Engineer: The target is the RNA chaperone Hfq from Paraburkholderia: MTALPDVQDDFLRILIKNKTAVNVFLVSGIRLSGQLAAFDQFAVLLGSDSGSQLVFKHAISTVLPVNGRAQASEPTEVPVSGGKPNHVRGRVR

The starting design is an 88-residue minibinder: SVIEFSGPNVRLTIIIDEENNVVVPILTIGPKGNEETRRELEELMRNMDSIREKVIEIVRERGMKKVTDERISAMFKRLIELLKALLN

Here is the predicted structure of the unmutated complex.
Amino acid sequence: MTALPDVQDDFLRILIKNKTAVNVFLVSGIRLSGQLAAFDQFAVLLGSDSGSQLVFKHAISTVLPVNGRAQASEPTEVPVSGGKPNHVRGRVR
Amino acid sequence: SVIEFSGPNVRLTIIIDEENNVVVPILTIGPKGNEETRRELEELMRNMDSIREKVIEIVRERGMKKVTDERISAMFKRLIELLKALLN
Repeated sequence: MTALPDVQDDFLRILIKNKTAVNVFLVSGIRLSGQLAAFDQFAVLLGSDSGSQLVFKHAISTVLPVNGRAQASEPTEVPVSGGKPNHVRGRVR
Repeated sequence: SVIEFSGPNVRLTIIIDEENNVVVPILTIGPKGNEETRRELEELMRNMDSIREKVIEIVRERGMKKVTDERISAMFKRLIELLKALLN
């Protein structure tokens, strides 16, 4: 039996366990990017090189993993509109 | 409208979005987990009642009736609990 809040939390746990980079889209249209570090009943913590951001779940519209995130360039400032192709770019693995 | 409480290492930005009838708090903490960061978090926590009252005032001034005082207060209560977790 799927409990809606529990399914969402299980998804977040997987993203944290796998250290998955995500885009978090807020209901206001704001997009935040980072790696999920933690969450609790009310909020999500995103980590990045520039620090951490805490965002309430009620303000979140969607959390999407960044699949194939091979490019190292991310907009840590103002996002720049433009199509960037994904690369098979090696991080040391 | 935007309310901001900030220091060198901690920033609370509260976006009051009239078009979507939503109040969005974003807490930003710099990469250093030092004593100055801890002190700024504690100062933020001491100012939460004042910030909450300012948010309520703006929401009322903008006529955002769907965003009730009770919902704003509940949001701030949760924010305080999250700050306490960060301080532990």

Analyst: All structures and binding effects here are computed estimates that only experiments could confirm.

Engineer: In the first trial the binder gets Met75→Leu and Leu82→Tyr. Is it predicted to bind less or more avidly than the starting design?

Analyst: Far more avidly, by prediction, so it becomes the incumbent. Both positions lie in the binder's second helix. Leu75 keeps methionine's contact with target Phe56 and also reaches target His58. Tyr82 still rests against target Ala43, Leu54 and Phe56, and adds packing and a hydrogen bond with target Asp40. Tyrosine plausibly suits a greasy patch with an acidic edge, but either replacement could be responsible.

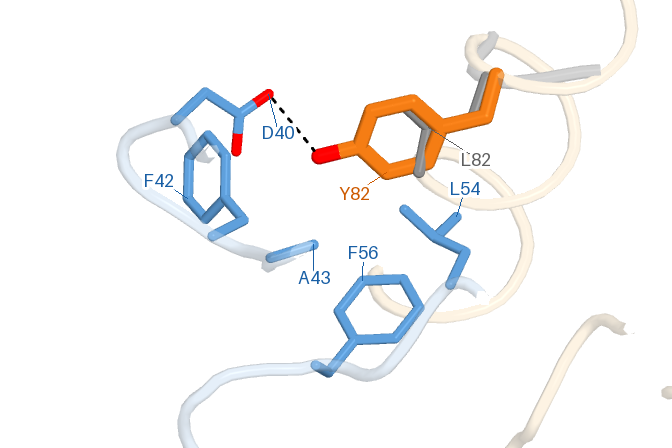
Leu82→Tyr beside target Asp40, Ala43, Leu54 and Phe56, with the old side chain gray, the new one orange and target residues blue. Only one of the repeated predictions is pictured each time, with dashes for its possible hydrogen bonds; the description keeps to bonds found in a majority of the models.

Engineer: Would Asn20→Phe with Ile29→Phe make a stronger or a weaker candidate?

Analyst: Weaker, the predictions suggest. In a binder loop, Asn20 hydrogen-bonds to the backbone of target Val27, which a phenyl ring cannot do. On the third strand, Phe29 keeps the backbone bond to target Ser52 and adds packing there and on target Leu45, but binder Asp17 loses target Ser28. The added packing may not repay those losses.

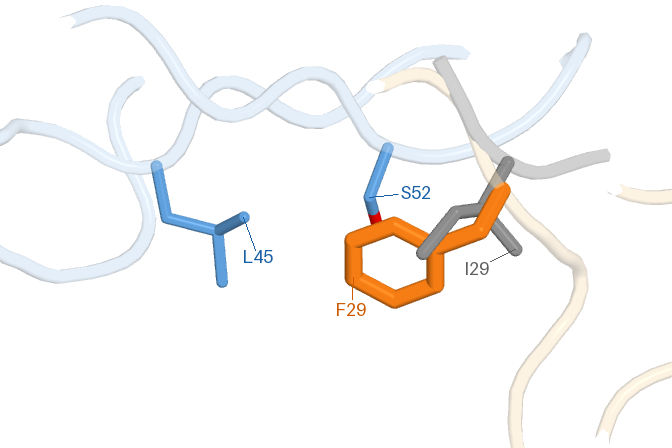
Ile29→Phe with target Leu45 and Ser52.

Engineer: Does Ile26→Trp improve recognition of the target?

Analyst: No, predicted recognition worsens sharply. Ile26, on the binder's third strand, sits against target Leu26. With tryptophan the binder cannot be placed reliably, so I can only infer that the large ring fits poorly here.

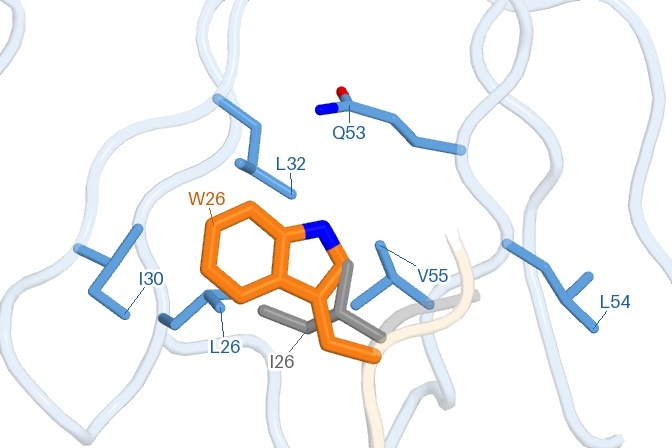
Ile26→Trp with target Leu26, Ile30, Leu32 and Gln53 to Val55.

Engineer: Is the interaction likely to be reinforced by Glu18→His and Arg78→Trp?

Analyst: No, likely undermined, and badly. The binder's loop residue Glu18 has no steady contact, whereas its helical Arg78 lies against target Phe42 and Phe56. The variant has no trustworthy binding arrangement. Arginine's long, flat-ended side chain suits aromatic neighbours, so its loss is the likelier cause, though unproven.

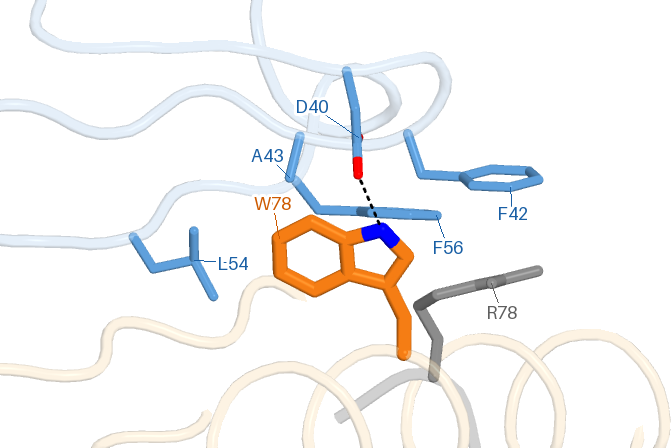
Arg78→Trp near target Asp40, Phe42 and Phe56.

Engineer: With Ile26→Met and Leu75→Ile, does the binder hold on more tightly or more loosely than the incumbent?

Analyst: Much more loosely, as modelled. The incumbent's Ile26 touches target Leu26 and its Leu75 touches target Phe56 and His58, while the variant's placement is too uncertain to assign contacts. Both replacements stay hydrophobic, which suggests that shape matters at one or both positions.

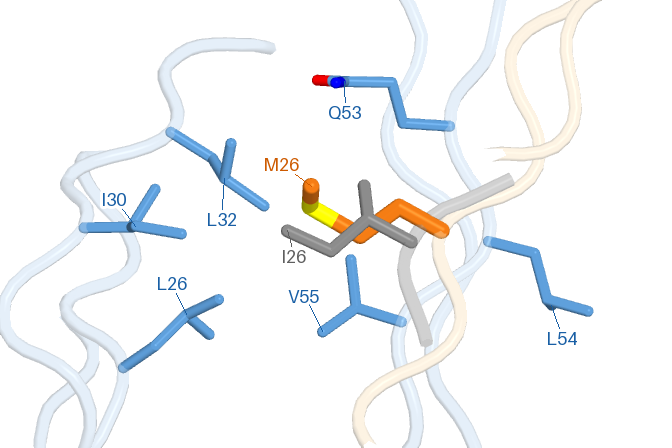
Ile26→Met with target Leu26, Ile30, Leu32 and Gln53 to Val55.

Engineer: Does the variant with Glu18→Asn and Gly30→Thr bind less or more avidly?

Analyst: Less avidly, by prediction. Both are in binder loops. Position 18 has no steady contact before or after, and Thr30 only grazes target Ser50 and Gly51, as glycine does. The contacts leave the decline unexplained.

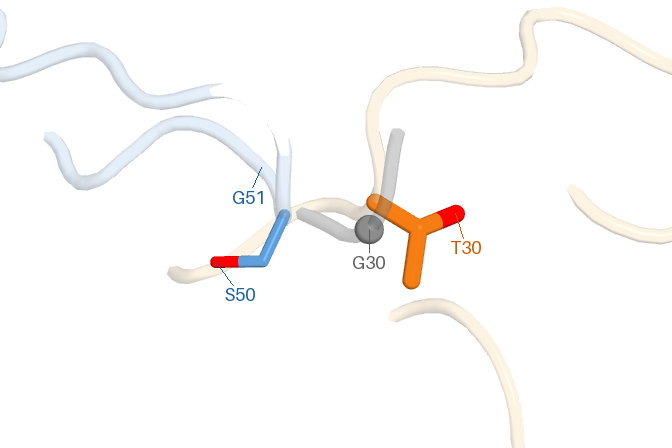
Gly30→Thr beside target Ser50 and Gly51.

Engineer: Would Ser1→Arg with Asp17→Asn give a stronger or a weaker candidate?

Analyst: Weaker, it seems from the modelling. Position 1, on the binder's first strand, makes no lasting contact either way. On its second strand, Asp17 sits against target Ser28, which Asn17 only brushes. That loosening may contribute, although both replacements also make the binder more positive.

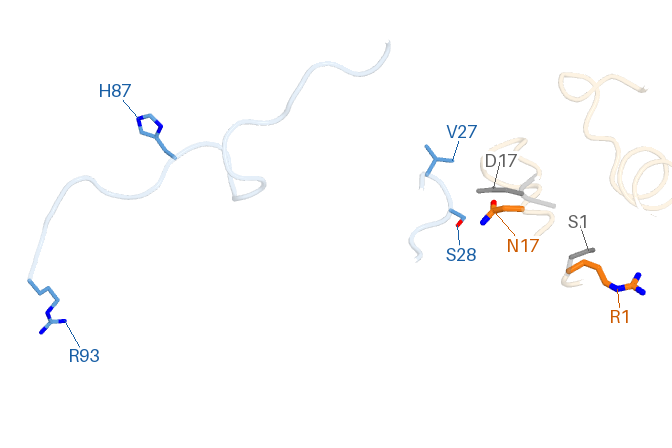
Asp17→Asn and Ser1→Arg with target Val27, Ser28, His87 and Arg93.

Engineer: Does Arg62→Lys improve recognition?

Analyst: No, predicted recognition is essentially unaffected, and the incumbent stays. This position in the binder's first helix keeps its positive charge, and neither residue steadily engages the target.

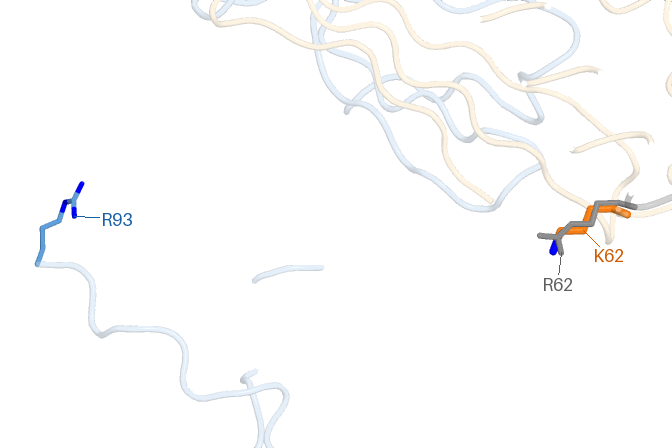
Arg62→Lys with target Arg93.

Engineer: Is Gly30→Asn likely to reinforce the interaction?

Analyst: No, it is likely to undermine it severely. The binder loop's light touch on target Ser50 and Gly51 disappears at this position, and binder Ile26 loses target Leu26. Since this replacement comes alone, I infer that glycine's small size or backbone freedom helps seat the preceding strand. That also fits the threonine trial.

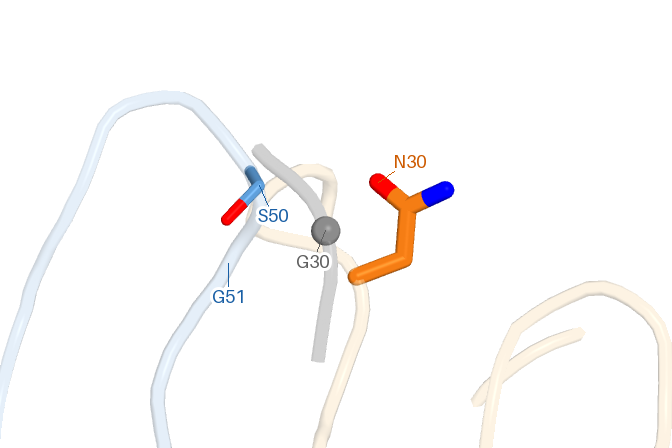
Gly30→Asn near target Ser50 and Gly51.

Engineer: Do Thr28→Ser and Ile72→Thr make binding tighter or looser?

Analyst: Tighter, as computed, and this variant becomes the incumbent. On the binder's third strand, Ser28 keeps threonine's hydrogen bond to target Gln53 but gives up the packing against it. Position 72, in the second helix, has no steady contact either way. A small hydroxyl side chain appears sufficient at 28, but the contacts neither explain the gain nor show which replacement brings it.

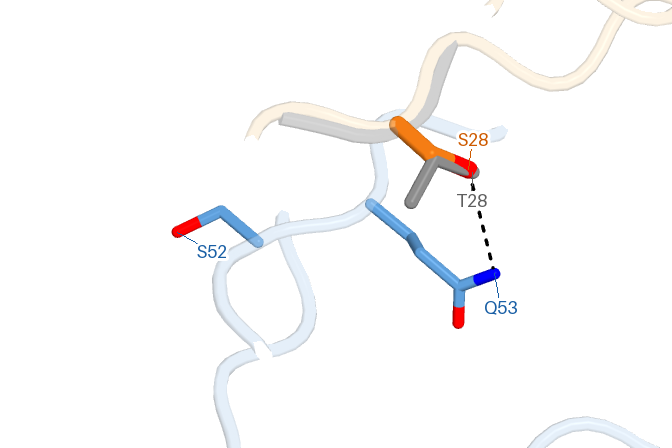
Thr28→Ser with target Ser52 and Gln53.

Engineer: With Ile26→Val and Arg78→His, is binding less or more avid?

Analyst: Far less avid, by prediction. Binder Val26 merely skims target Leu26, Leu32, Gln53 and Leu54, where isoleucine sits firmly on target Leu26. Binder His78 still meets target Phe42 and Phe56, though it is shorter than arginine and mostly uncharged. Valine may underfill the site, but either replacement could be costly.

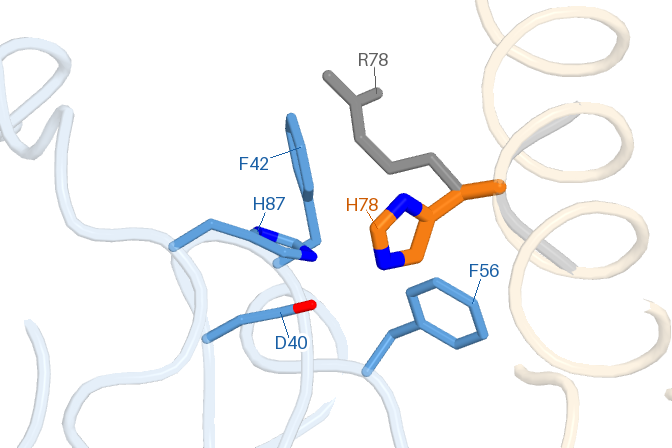
Arg78→His with target Asp40, Phe42, Phe56 and His87.

Engineer: Would Asp17→Tyr with Leu75→Met be a stronger or a weaker candidate?

Analyst: Weaker, according to the predictions. Binder Tyr17 still touches target Ser28, but restoring methionine at 75 drops target His58 while keeping target Phe56. Binder Ile15 also loses target Ile30, and binder Asn20 loses its bond to target Val27. The decline could arise at either site.

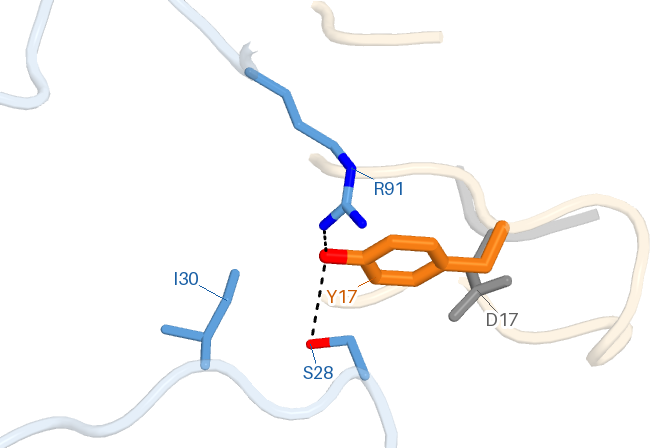
Asp17→Tyr with target Ser28, Ile30 and Arg91.

Engineer: Do Leu27→Gly and Ile29→Met improve recognition?

Analyst: No, modelled recognition becomes much worse. These third-strand binder positions keep their backbone hydrogen bonds to target Leu54 and Ser52, respectively, but glycine loses leucine's packing against target Leu54. Glycine also tends to destabilize strands. Backbone pairing alone seems insufficient, although methionine may share the blame.

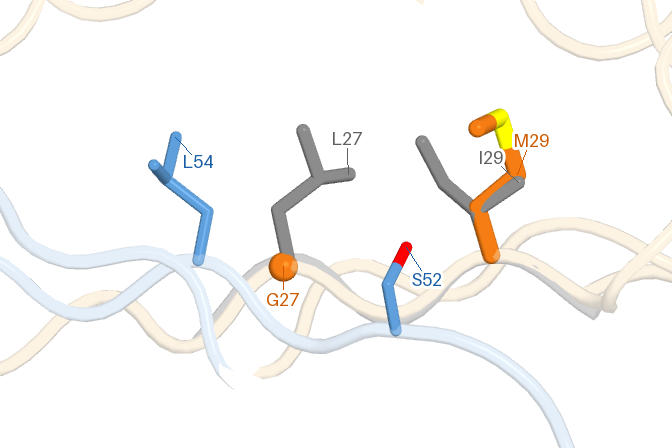
Leu27→Gly and Ile29→Met opposite target Leu54 and Ser52.

Engineer: Is the interaction likely to be reinforced by Asp17→Leu and Gly30→Gln?

Analyst: No, likely undermined by a wide margin. Binder Leu17 keeps target Ser28 and binder Gln30 still grazes target Ser50 and Gly51, but contacts shift elsewhere. Binder Ile26 trades target Leu26 for Gln53, and binder Ile15 loses target Ile30. Binder Asn20 swaps its hydrogen bond to target Val27 for simple packing, while binder Val22 gains target His58. The shift at 26 echoes Gly30→Asn, hinting that glycine's loss matters again.

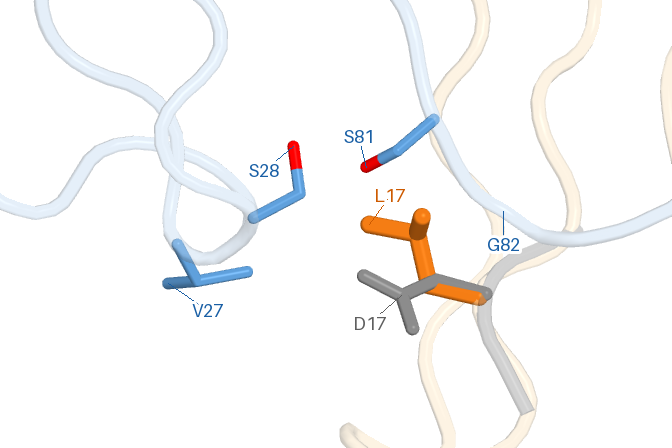
Asp17→Leu near target Val27 and Ser28.

Engineer: Does Val22→Tyr with Arg78→Ser bind more tightly or more loosely?

Analyst: Far more loosely, as computed. On the binder's third strand, Tyr22 turns faint contacts with target Val27 and His58 into firm ones. However, binder Ser78 keeps only target Phe56, losing Phe42. Binder Tyr82 also parts from target Asp40, and binder Leu27 loses its packing on target Leu54. Arginine may help organize this patch, though it is not replaced alone.

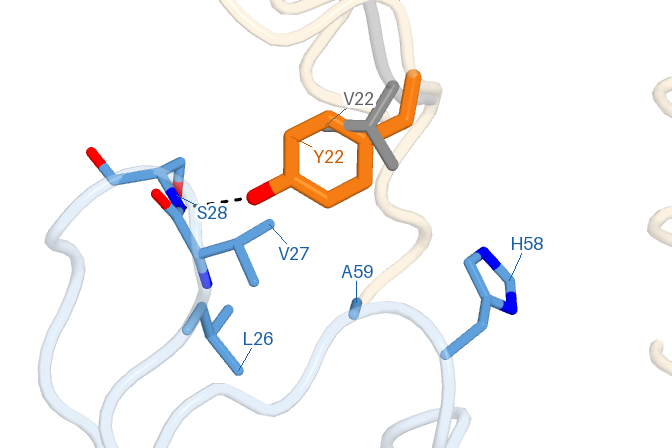
Val22→Tyr near target Val27, His58 and Ala59.

Engineer: Does the Glu19→Arg variant bind less or more avidly?

Analyst: About equally avidly, by prediction, so the incumbent stands. Neither residue in this binder loop holds a steady target contact, which probably explains why reversing the charge is tolerated.

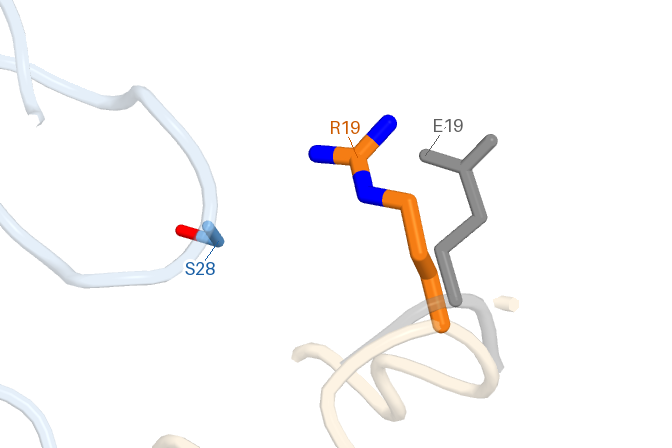
Glu19→Arg with target Ser28.

Engineer: Would Val24→Ile be a stronger or a weaker candidate?

Analyst: Stronger, the predictions indicate, making it the incumbent. Both residues rest against target Ala59 from the binder's third strand. No new partner appears, but isoleucine keeps the branching that strands favor and adds a carbon, plausibly filling the space beside the small alanine better.

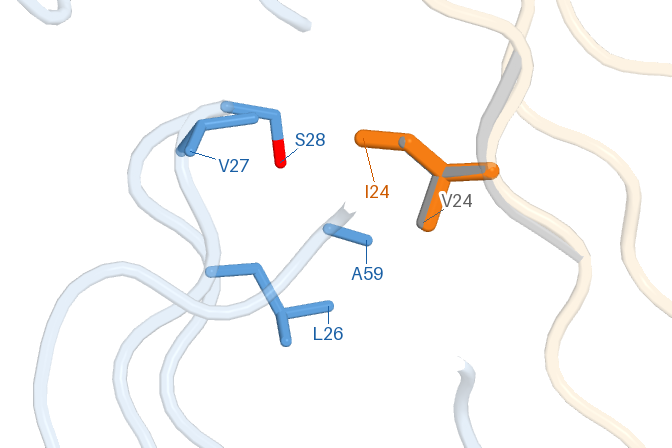
Val24→Ile with target Leu26, Val27, Ser28 and Ala59.

Engineer: Do Arg62→Leu and Glu81→Gly improve recognition?

Analyst: No, computed recognition stays about the same, and neither is kept. The positions lie in the binder's first and second helices, without steady target contacts before or after, so there is apparently little to disturb at the interface.

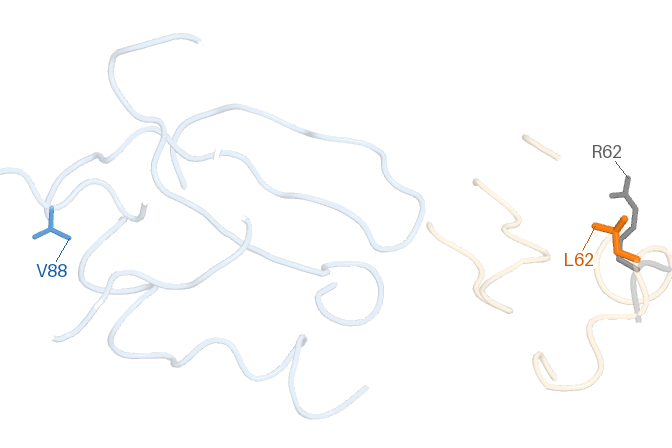
Arg62→Leu with target Val88.

Engineer: Are Ser1→Tyr and Val23→Asn likely to reinforce the interaction?

Analyst: No, likely to undermine it greatly. Binder Ser1 has no steady contact, while binder Val23, on the third strand, forms a backbone hydrogen bond with target His58. The variant cannot be positioned with confidence. Asparagine favors strands less than valine and may unsettle that backbone, but tyrosine's part cannot be separated.

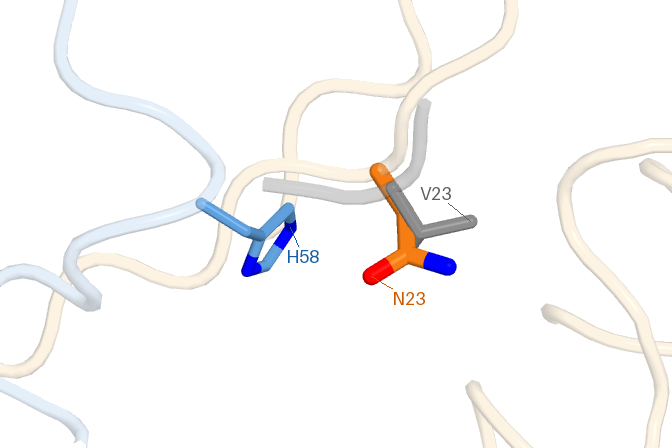
Val23→Asn near target His58.

Engineer: Which design is best overall?

Analyst: The one carrying Met75→Leu, Leu82→Tyr, Thr28→Ser, Ile72→Thr and Val24→Ile. It is predicted to bind far better than the starting design, with a confidently modelled interface.

Its sequence is: SVIEFSGPNVRLTIIIDEENNVVIPILSIGPKGNEETRRELEELMRNMDSIREKVIEIVRERGMKKVTDERTSALFKRLIEYLKALLN

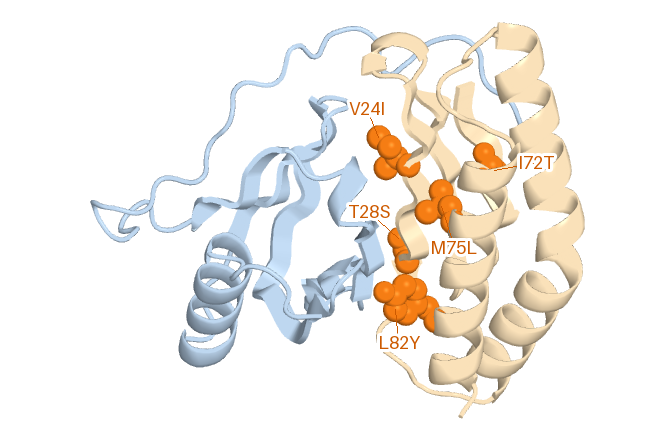
The final complex, with the target pale blue, the binder pale orange and side chains that differ from the start as orange spheres.

Engineer: What does this target want from a binder?

Analyst: The predictions favor a strand paired with the target's own, supported by a helix covering target Phe56. Binder Leu27 and Ile29 bond through their backbones to target Leu54 and Ser52, and binder Val23 to target His58. That strand does best with well-fitted aliphatic side chains: Ile24 on target Ala59, Ile26 on target Leu26 and Leu27 on target Leu54. Binder Ser28 offers a hydroxyl to target Gln53.

Binder Pro25, Leu75, Arg78, Leu79 and Tyr82 gather around target Phe56. The favored combination has leucine at 75 reaching target His58, arginine at 78 reaching target Phe42, and tyrosine at 82 bonding to target Asp40. At the edges, binder Ile15 and Asp17 meet target Ile30 and Ser28, binder Asn20 bonds to target Val27, and binder Pro31 rests on target Ser50 and Gly51.

The clearest things to avoid in the binder are tryptophan at 26 and asparagine at 30, each predicted to be very harmful alone. Every variant replacing Asp17, Ile26, Gly30 or Arg78 fares worse, as do those putting glycine or asparagine into the pairing strand, though most carry a second replacement. Binder positions 19, 62 and 81 tolerate the changes tried, but offer no predicted gain.